A leucine in a surface loop marks the middle of this site, with a methionine-rich pair of strands and an aspartate beside it and a phenylalanine farther out. The target is the TNF receptor-associated factor 2-like protein of Paramuricea clavata, possibly a single domain of it, and the binder is a 115-residue nanobody. Every structure and binding verdict here is a computed prediction, untested by experiment.

Target sequence: MCAKLYMNGDGFGKGSHLSLFFVVMKGDYDALQTWPLQKKITMMLLDQGNGDHMIDAFNSDPQSSSFQRPKSDMNIASGSPLFMPLGSLNNRQYIKDDVMFIKIIVD

Starting nanobody: QVQLQESGGGLVQAGGSLRLSCAASGSISSIYASTWYRQAPGKQREWVATMYNSGKTFYASSVEGRFTLSRDNAKNTVYLQMNSLKPEDTAVYYCNLANRLTDYWGQGTQVTVSS

In silico complex, binder last:
């Protein structure tokens, strides 16, 4: 898997939001997995100060091609075009010393 | 289908209050993010505030402490409570409701704050 982060947004979030997407990638053990994926995806942008993290969670859609067994290196991304408003990035310590942390939990 | 209707705008004196409403005629329970924008004459549209389905809210620094988002899921309605209004808050206010696939825009409601 990987995450796609758009610092100036993507889709209907472009120019207004930070966009964050989850991507299923082709892997050597795909034949051992159950397809389509039925997982809960949690995506977090960590607040490096007081722990007031930005959190978005969603369940995989079994009818979406995003969660089918990959036929190419990457499936179509899924996630949040409106993950976080750009104007709010300074409301907390999401970026500290030019570093941000993204946490992805798949369960 | 989601249809949006904004209301609650008008003319108010500086220091006054208004409550904007954005009513959705659809599956508001599937709405991921609710956002208010505003656009003053001759200026670009600016972000005002966002509320996520988790209840987490963010506000532009120019309105933080004065504006409050809330929602009533039973009425499929999102509210923007605007207190301590200033002439600089004069704009057309637009509601944007989004799920993960698309967003919807209202037509806008005029807010005019006189000094």
């Amino acid at each position: 898997m990987c995450a796609k982060l758009y610092m100036n947004g993507d889709g209907f979030g472009k120019g207004s939001h930070l966009s964050l997407f989850f991507v299923v990638m082709k892997g050597d053990y795909d034949a051992l997995q159950t397809w389509p994926l039925q997982k809960k995806i949690t995506m977090m942008l960590l607040d490096q100060g007081n722990g007031d993290h930005m959190i978005d969670a969603f369940n995989s859609d079994p009818q979406s091609s995003s969660f089918q067994r990959p036929k190419s290196d990457m499936n179509i991304a899924s996630g949040s075009p409106l993950f976080m408003p750009l104007g709010s990035l300074n409301n907390r310590q999401y970026i500290k010393d030019d570093v941000m942390f993204i946490k992805i939990i798949v369960d | 289908q989601v249809q949006l209707q904004e209301s609650g705008g008008g003319l108010v004196q500086a220091g006054g209050s208004l409550r904007l409403s954005c009513a959705a005629s659809g599956s508001i329970s599937s709405i991921y993010a609710s956002t208010w924008y505003r656009q003053a004459p001759g200026k670009q549209r600016e972000w005002v505030a966002t509320m996520y389905n988790s209840g987490k809210t963010f506000y532009a620094s120019s309105v933080e402490g004065r504006f409050t988002l809330s929602r009533d899921n039973a009425k499929n309605t999102v509210y923007l409570q605007m207190n301590s209004l200033k002439p600089e808050d004069t704009a057309v206010y637009y509601c944007n409701l989004a799920n993960r696939l698309t967003d919807y825009w209202g037509q806008g409601t005029q807010v005019t704050v006189s000094s």

Numbering runs sequentially along each chain, with no antibody scheme. That leucine is the target's L82, and the binder meets it with Y32 and A33 from CDR1 and Y52 from CDR2. The rest of CDR2 and framework residue W47 cover the region around the target's M54 and P85, while CDR3 reaches the target's D56, F58 and F12. Both chains have an F58, and all substitutions are in the binder.

Trial 1 combines T50L and D103M. In the starting design, T50 in CDR2 rests against the target's P85, and D103 in CDR3 against its F12. After these substitutions, the binder is predicted to bind far more loosely, and it has no reliable placement on the target. Leucine may be too bulky for the space beside P85, although the methionine could share the blame.

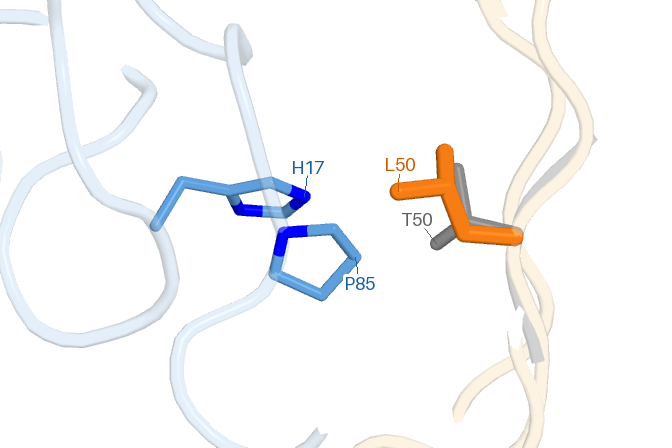
T50L on the earlier design's pose near the target's H17 and P85, with the old side chain gray, the new one orange and target residues blue. Dashes in these pictures mark polar contacts in a single prediction; the text goes by what most predictions agree on, which may be fewer bonds.

Trial 2 puts isoleucine at three positions: T50I, R100I and T102I. T50 touches the target's P85, and T102 grazes its F12. R100 forms a salt bridge with the target's D56, hydrogen-bonds to its S80 and lies against its F58. The predicted effect on the binder's hold is a severe loosening, with no dependable bound structure. Isoleucine cannot supply arginine's polar bonds, a plausible cost among three simultaneous changes.

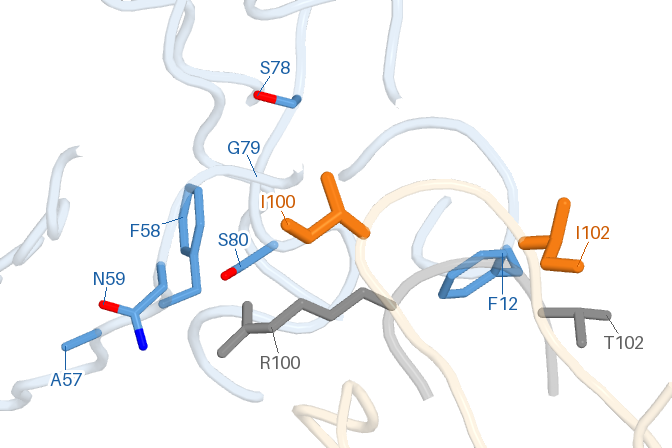
R100I and T102I with the target's F12, F58 and S80.

Trial 3 pairs Y59E with R100L. Y59 in CDR2 only brushes the target's N91, while R100 engages its D56, F58 and S80. The binder bearing this pair underperforms the running best by a wide margin in prediction, and its position on the target is uncertain. Leucine could cover an aromatic ring but offers an aspartate nothing, which may matter more than the glutamate at the edge of the site.

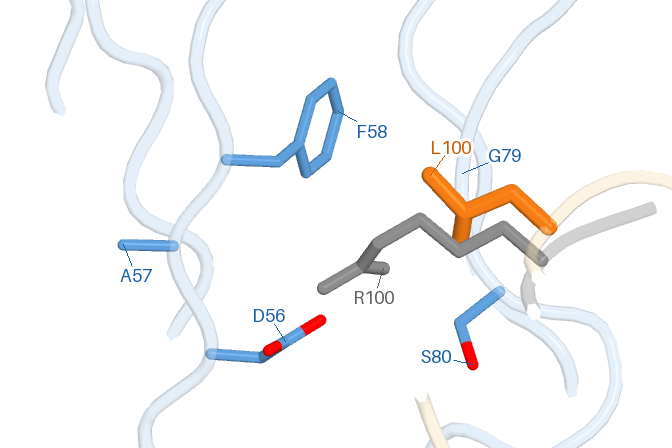
R100L with the target's D56, F58 and S80.

Trial 4 makes Y52K and L101M. Y52 lies against the target's M54, L82, F83 and P85 and hydrogen-bonds to the backbone of L82, F83 and M84. L101 in CDR3 has only a glancing contact with the target's F12. Checked in silico, this looks like a downgrade, and no convincing complex emerges. Lysine is the likelier cause, since it replaces a rigid ring with a flexible, charged chain in largely nonpolar surroundings.

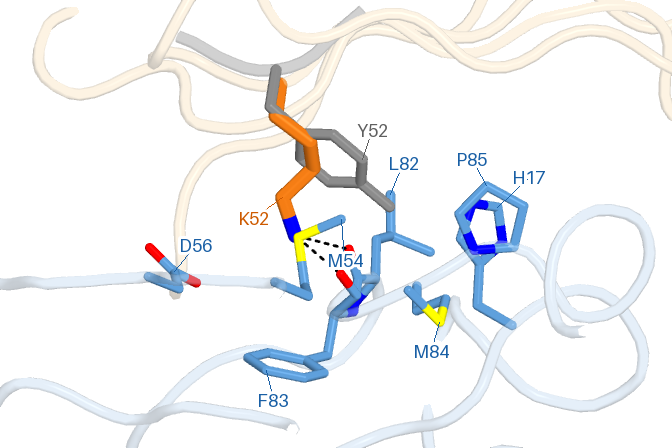
Y52K with the target's M54, L82, F83, M84 and P85.

Trial 5 brings together T50I, F58I and R100N. T50 meets the target's P85, and R100 pairs with its D56. The binder's F58, in CDR2, spreads over the target's M54, M84, P85, S88 and Y94. This variant is predicted to bind much more loosely and finds no settled orientation. Isoleucine probably covers less of that patch than a phenyl ring, and asparagine may fall short of D56, but their effects cannot be separated.

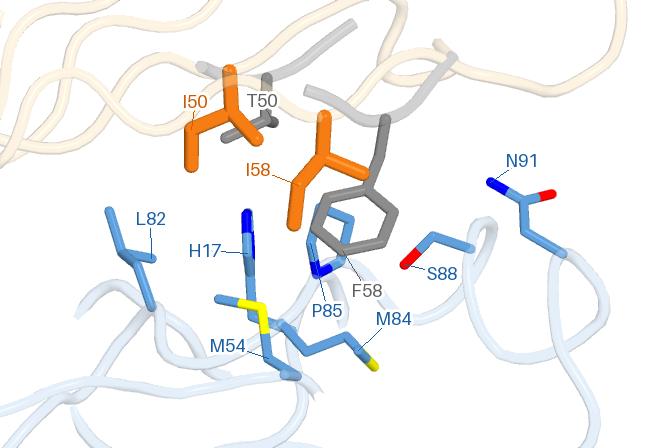
F58I and T50I with the target's M54, M84, P85 and S88.

Trial 6 tests Y52W alone, replacing the tyrosine that sits between the target's M54 and its L82 to P85 stretch. After Y52W, the binder is expected to bind far more loosely, with no trustworthy pose. Here one substitution accounts for the loss, so aromatic character is not enough. The larger indole probably fits poorly and cannot reproduce tyrosine's bonds to the target backbone.

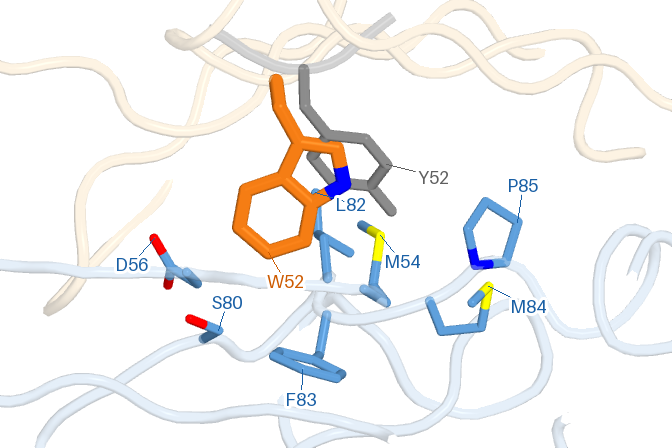
Y52W with the target's M54, L82, F83 and M84.

Trial 7 joins Y32K to Y52F. Y32 lies against the target's D56, S80 and L82, and Y52 both packs and hydrogen-bonds along its L82 stretch. The computed hold on the target is looser, and the binding geometry is unresolved. Phenylalanine keeps the ring at position 52 but lacks the hydroxyl, suggesting that this group matters. Losing the ring at position 32 could equally be responsible.

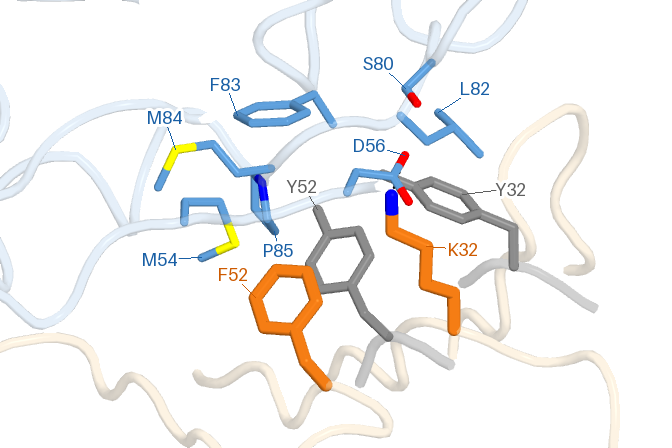
Y52F and Y32K with the target's D56, S80, L82 and F83.

Trial 8 introduces Y32S, Y52H and L101H. Both tyrosines flank the target's L82, while L101 skims its F12. The binder bearing these substitutions falls far below the running best in prediction and cannot be placed with confidence. Serine and histidine are both shorter than tyrosine, so they may leave L82 uncovered and the neighbouring backbone out of reach.

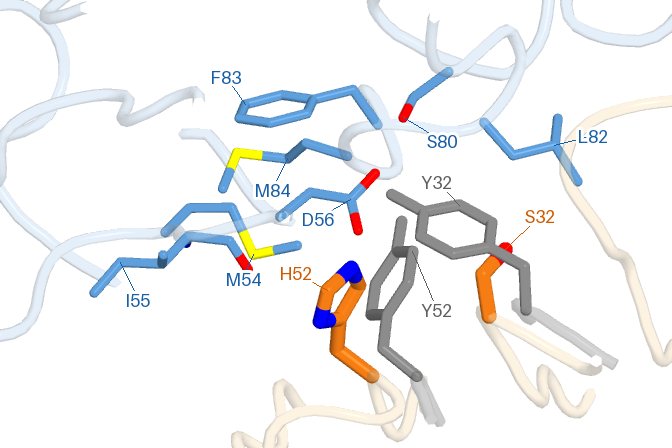
Y52H and Y32S with the target's M54, D56, L82 and F83.

Trial 9 changes CDR3 with R100H and D103G. R100 contacts the target's D56, F58 and S80, and D103 leans on its F12. Checked in silico, the pair looks like an upgrade, and it becomes the running best. H100 hydrogen-bonds to D56 and packs against both D56 and the target's F58, while G103 hardly reaches F12. Elsewhere, the binder's W47, T50 and F58 lose their packing with the target's S88, P85 and Y94, respectively. The salt bridge is evidently dispensable, perhaps because histidine combines a hydrogen-bonding group with a flat ring. Glycine may also help by removing a charge beside F12, so neither substitution can take sole credit.

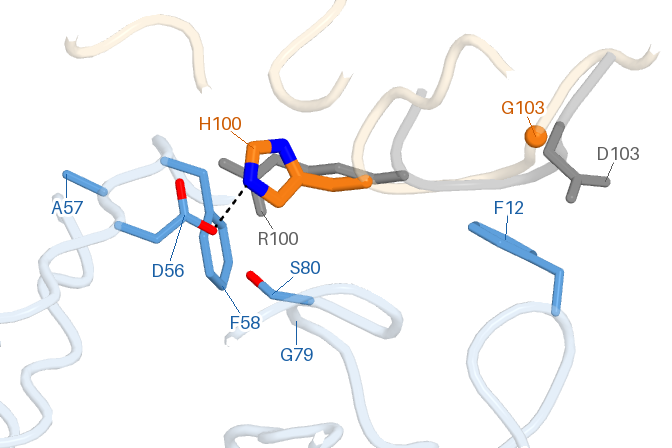
R100H and D103G with the target's F12, D56, F58 and S80.

Trial 10 adds Y32T, F58I and G103M to that design. Y32 now packs against the target's S80 and L82 and hydrogen-bonds to the L82 backbone. The binder's F58 covers the target's M54, M84, P85 and S88, and G103 grazes its F12. This combination is predicted to bind much more loosely than the running best, with no credible docked arrangement. Trading two aromatic rings for short, branched side chains probably sacrifices too much contact surface, though methionine may contribute.

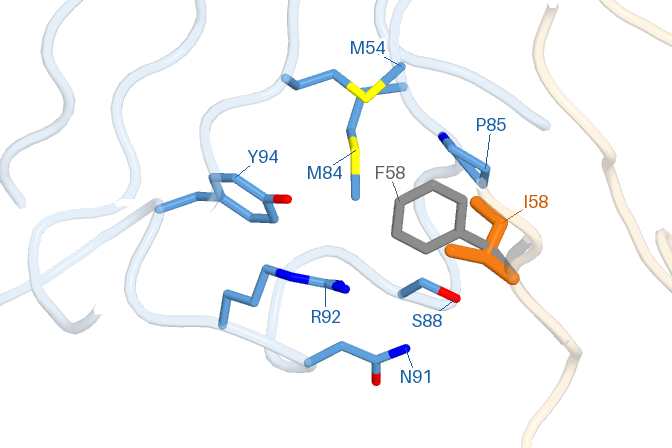
F58I on the earlier design's pose with the target's M54, M84, P85 and S88.

Trial 11 makes the single substitution T57I, at a CDR2 position with no lasting target contact. After T57I, the binder is predicted to bind tighter, and this design is carried forward. I57 also stays clear of the target. However, the neighbouring K56 now packs against the target's D52 and hydrogen-bonds to its H53 backbone, and H100 gains a hydrogen bond to its S80. The benefit appears indirect: isoleucine favors extended backbone and may steady the segment that presents K56.

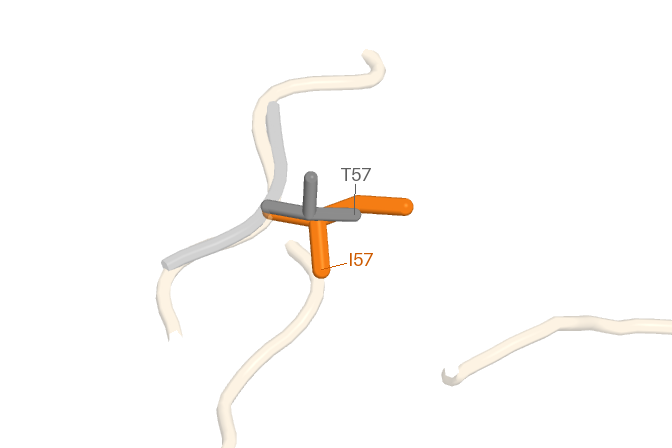
T57I, with no target residue close enough to be drawn.

Trial 12 tests N96S, at the base of CDR3, where asparagine lightly touches the target's F12 and L82. The predicted effect is a looser hold. S96 makes no steady contact with the target. The binder's Y32 gains packing against the target's D56, and H100 trades its hydrogen bond to the target's S80 for simple packing. Asparagine may help position CDR3, giving it more importance than its faint contacts suggest.

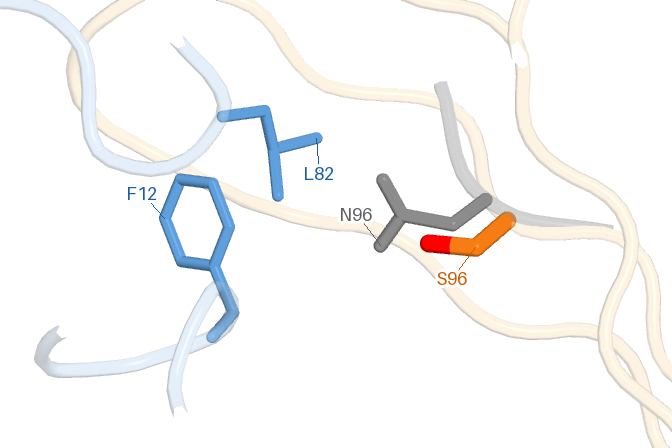
N96S with the target's F12 and L82.

Trial 13 pairs Y32R with H100N. Y32 contacts the target's S80 and L82, and H100 hydrogen-bonds to its D56 and S80 while resting on its F58. The binder bearing both is computed to underperform the running best badly. R32 forms a salt bridge with D56 but gives up the L82 contacts, and N100 merely brushes the target's F58, G79, S80 and P81. The binder's L101 picks up the target's F21 and S78, while K56 loses its bond to the target's H53 and sits near the like-charged R92. A new salt bridge apparently cannot repay the packing and hydrogen bonds lost with the two rings.

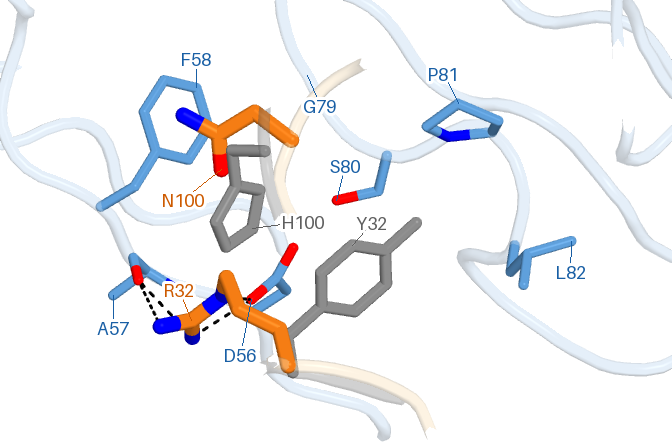
Y32R and H100N with the target's D56, F58, S80 and L82.

Trial 14 combines T50W, H100Q and T102D. In the running best, T50 hydrogen-bonds to the target's H17, H100 engages its D56, S80 and F58, and T102 skims its F12. Checked in silico, this looks like a major downgrade, without a well-defined complex. Tryptophan may crowd position 50, as the other larger replacements there may have done. Glutamine lacks histidine's ring, and aspartate adds charge near F12, so the cause remains open.

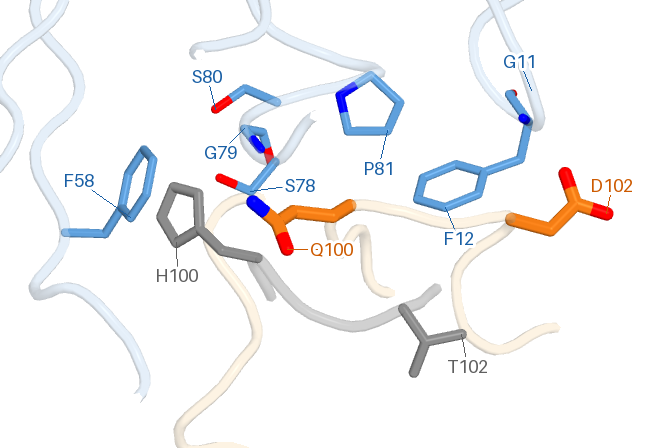
H100Q and T102D on the earlier design's pose with the target's F12, F58 and S80.

Trial 15 makes Y32W, T35I and K56E. Y32 packs on the target's S80 and L82 and bonds to the L82 backbone, while T35 in CDR1 grazes its H17 and L82. K56 forms a salt bridge with the target's D52, packs against its M54 and bonds to its H53 backbone. This variant is predicted to bind more loosely than the running best. W32 hydrogen-bonds to the target's D56 and packs against D56, S80, L82 and F83. I35 presses on H17 and L82, and E56 pairs with the target's R92. Against these gains, the backbone bonds to L82 and H53 disappear, as do the binder's A33 contact with L82, W47 contact with S16 and H100 bond to S80. The added bulk may displace the binder, or the charge reversal may cost more near D52 than it earns at R92.

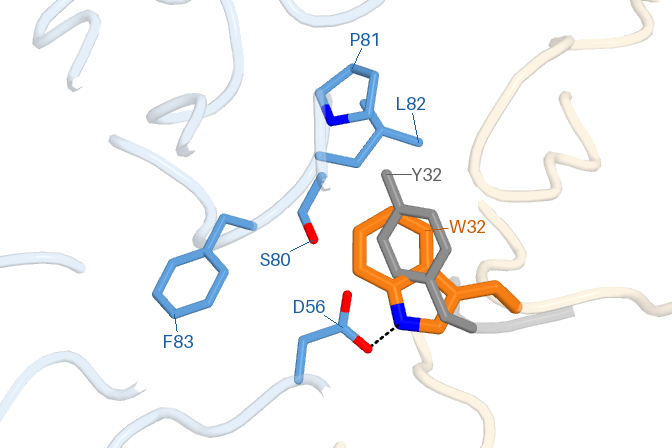
Y32W with the target's D56, S80, L82 and F83.

Trial 16 introduces S29A, S54N and T102R. Neither S29 in CDR1 nor S54 in CDR2 holds a steady contact, and T102 just reaches the target's F12. After these substitutions, the binder is expected to bind tighter, and it becomes the running best. N54 hydrogen-bonds to the backbone of the target's I55. A29 stays off the target, R102 still only grazes F12, and K56 loses its packing against the target's M54. Asparagine's longer reach to the strand is the most visible explanation, but it is not tested alone.

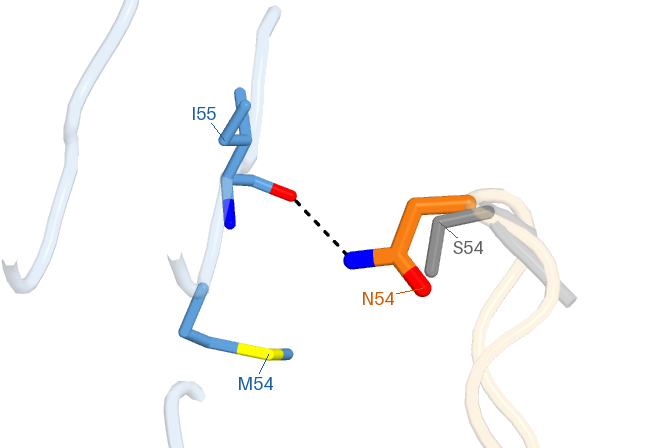
S54N with the target's M54 and I55.

That design is the best overall. It carries S29A, S54N, T57I, R100H, T102R and D103G, has a confidently modelled interface, and is predicted to bind far better than the starting nanobody.

Final nanobody: QVQLQESGGGLVQAGGSLRLSCAASGSIASIYASTWYRQAPGKQREWVATMYNNGKIFYASSVEGRFTLSRDNAKNTVYLQMNSLKPEDTAVYYCNLANHLRGYWGQGTQVTVSS

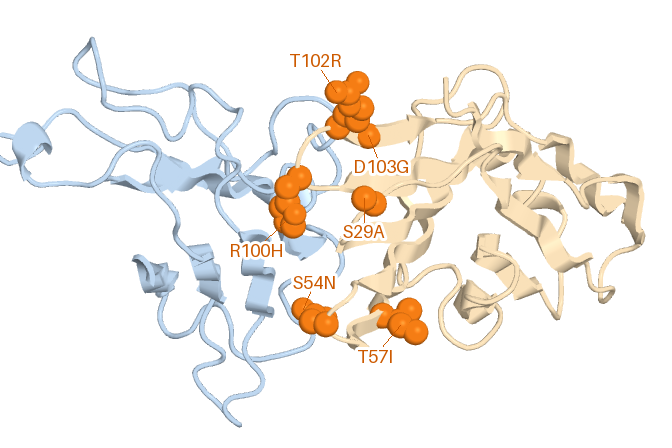
The whole final complex, with the target pale blue, the binder pale orange and the side chains that differ from the start as orange spheres.

The predictions favor a binder that covers the target's L82 to P85 stretch and M54 with aromatic rings while hydrogen-bonding to exposed backbone. Tyrosine at binder position 52 is the clearest requirement, since every variant replacing it fares worse and tryptophan does so alone. Y32 against L82, and the binder's F58 over M54, M84 and P85, also look worth keeping, though they are only replaced alongside other residues. Position 100 suits a side chain that can both bond to the target's D56 and lie against its F58, with histidine in the best design and arginine workable.

Around that core, the predictions favor a small polar T50 by the target's H17, K56 by its D52, N54 reaching its I55 backbone, and I57 and N96 in support. The framework's Y37 and W47 also meet the target around S16, but are never varied. The changes to avoid are added bulk at position 50, aliphatic or amide side chains at 100, shortening N96 to serine, and giving up ring packing or backbone hydrogen bonds for a new salt bridge.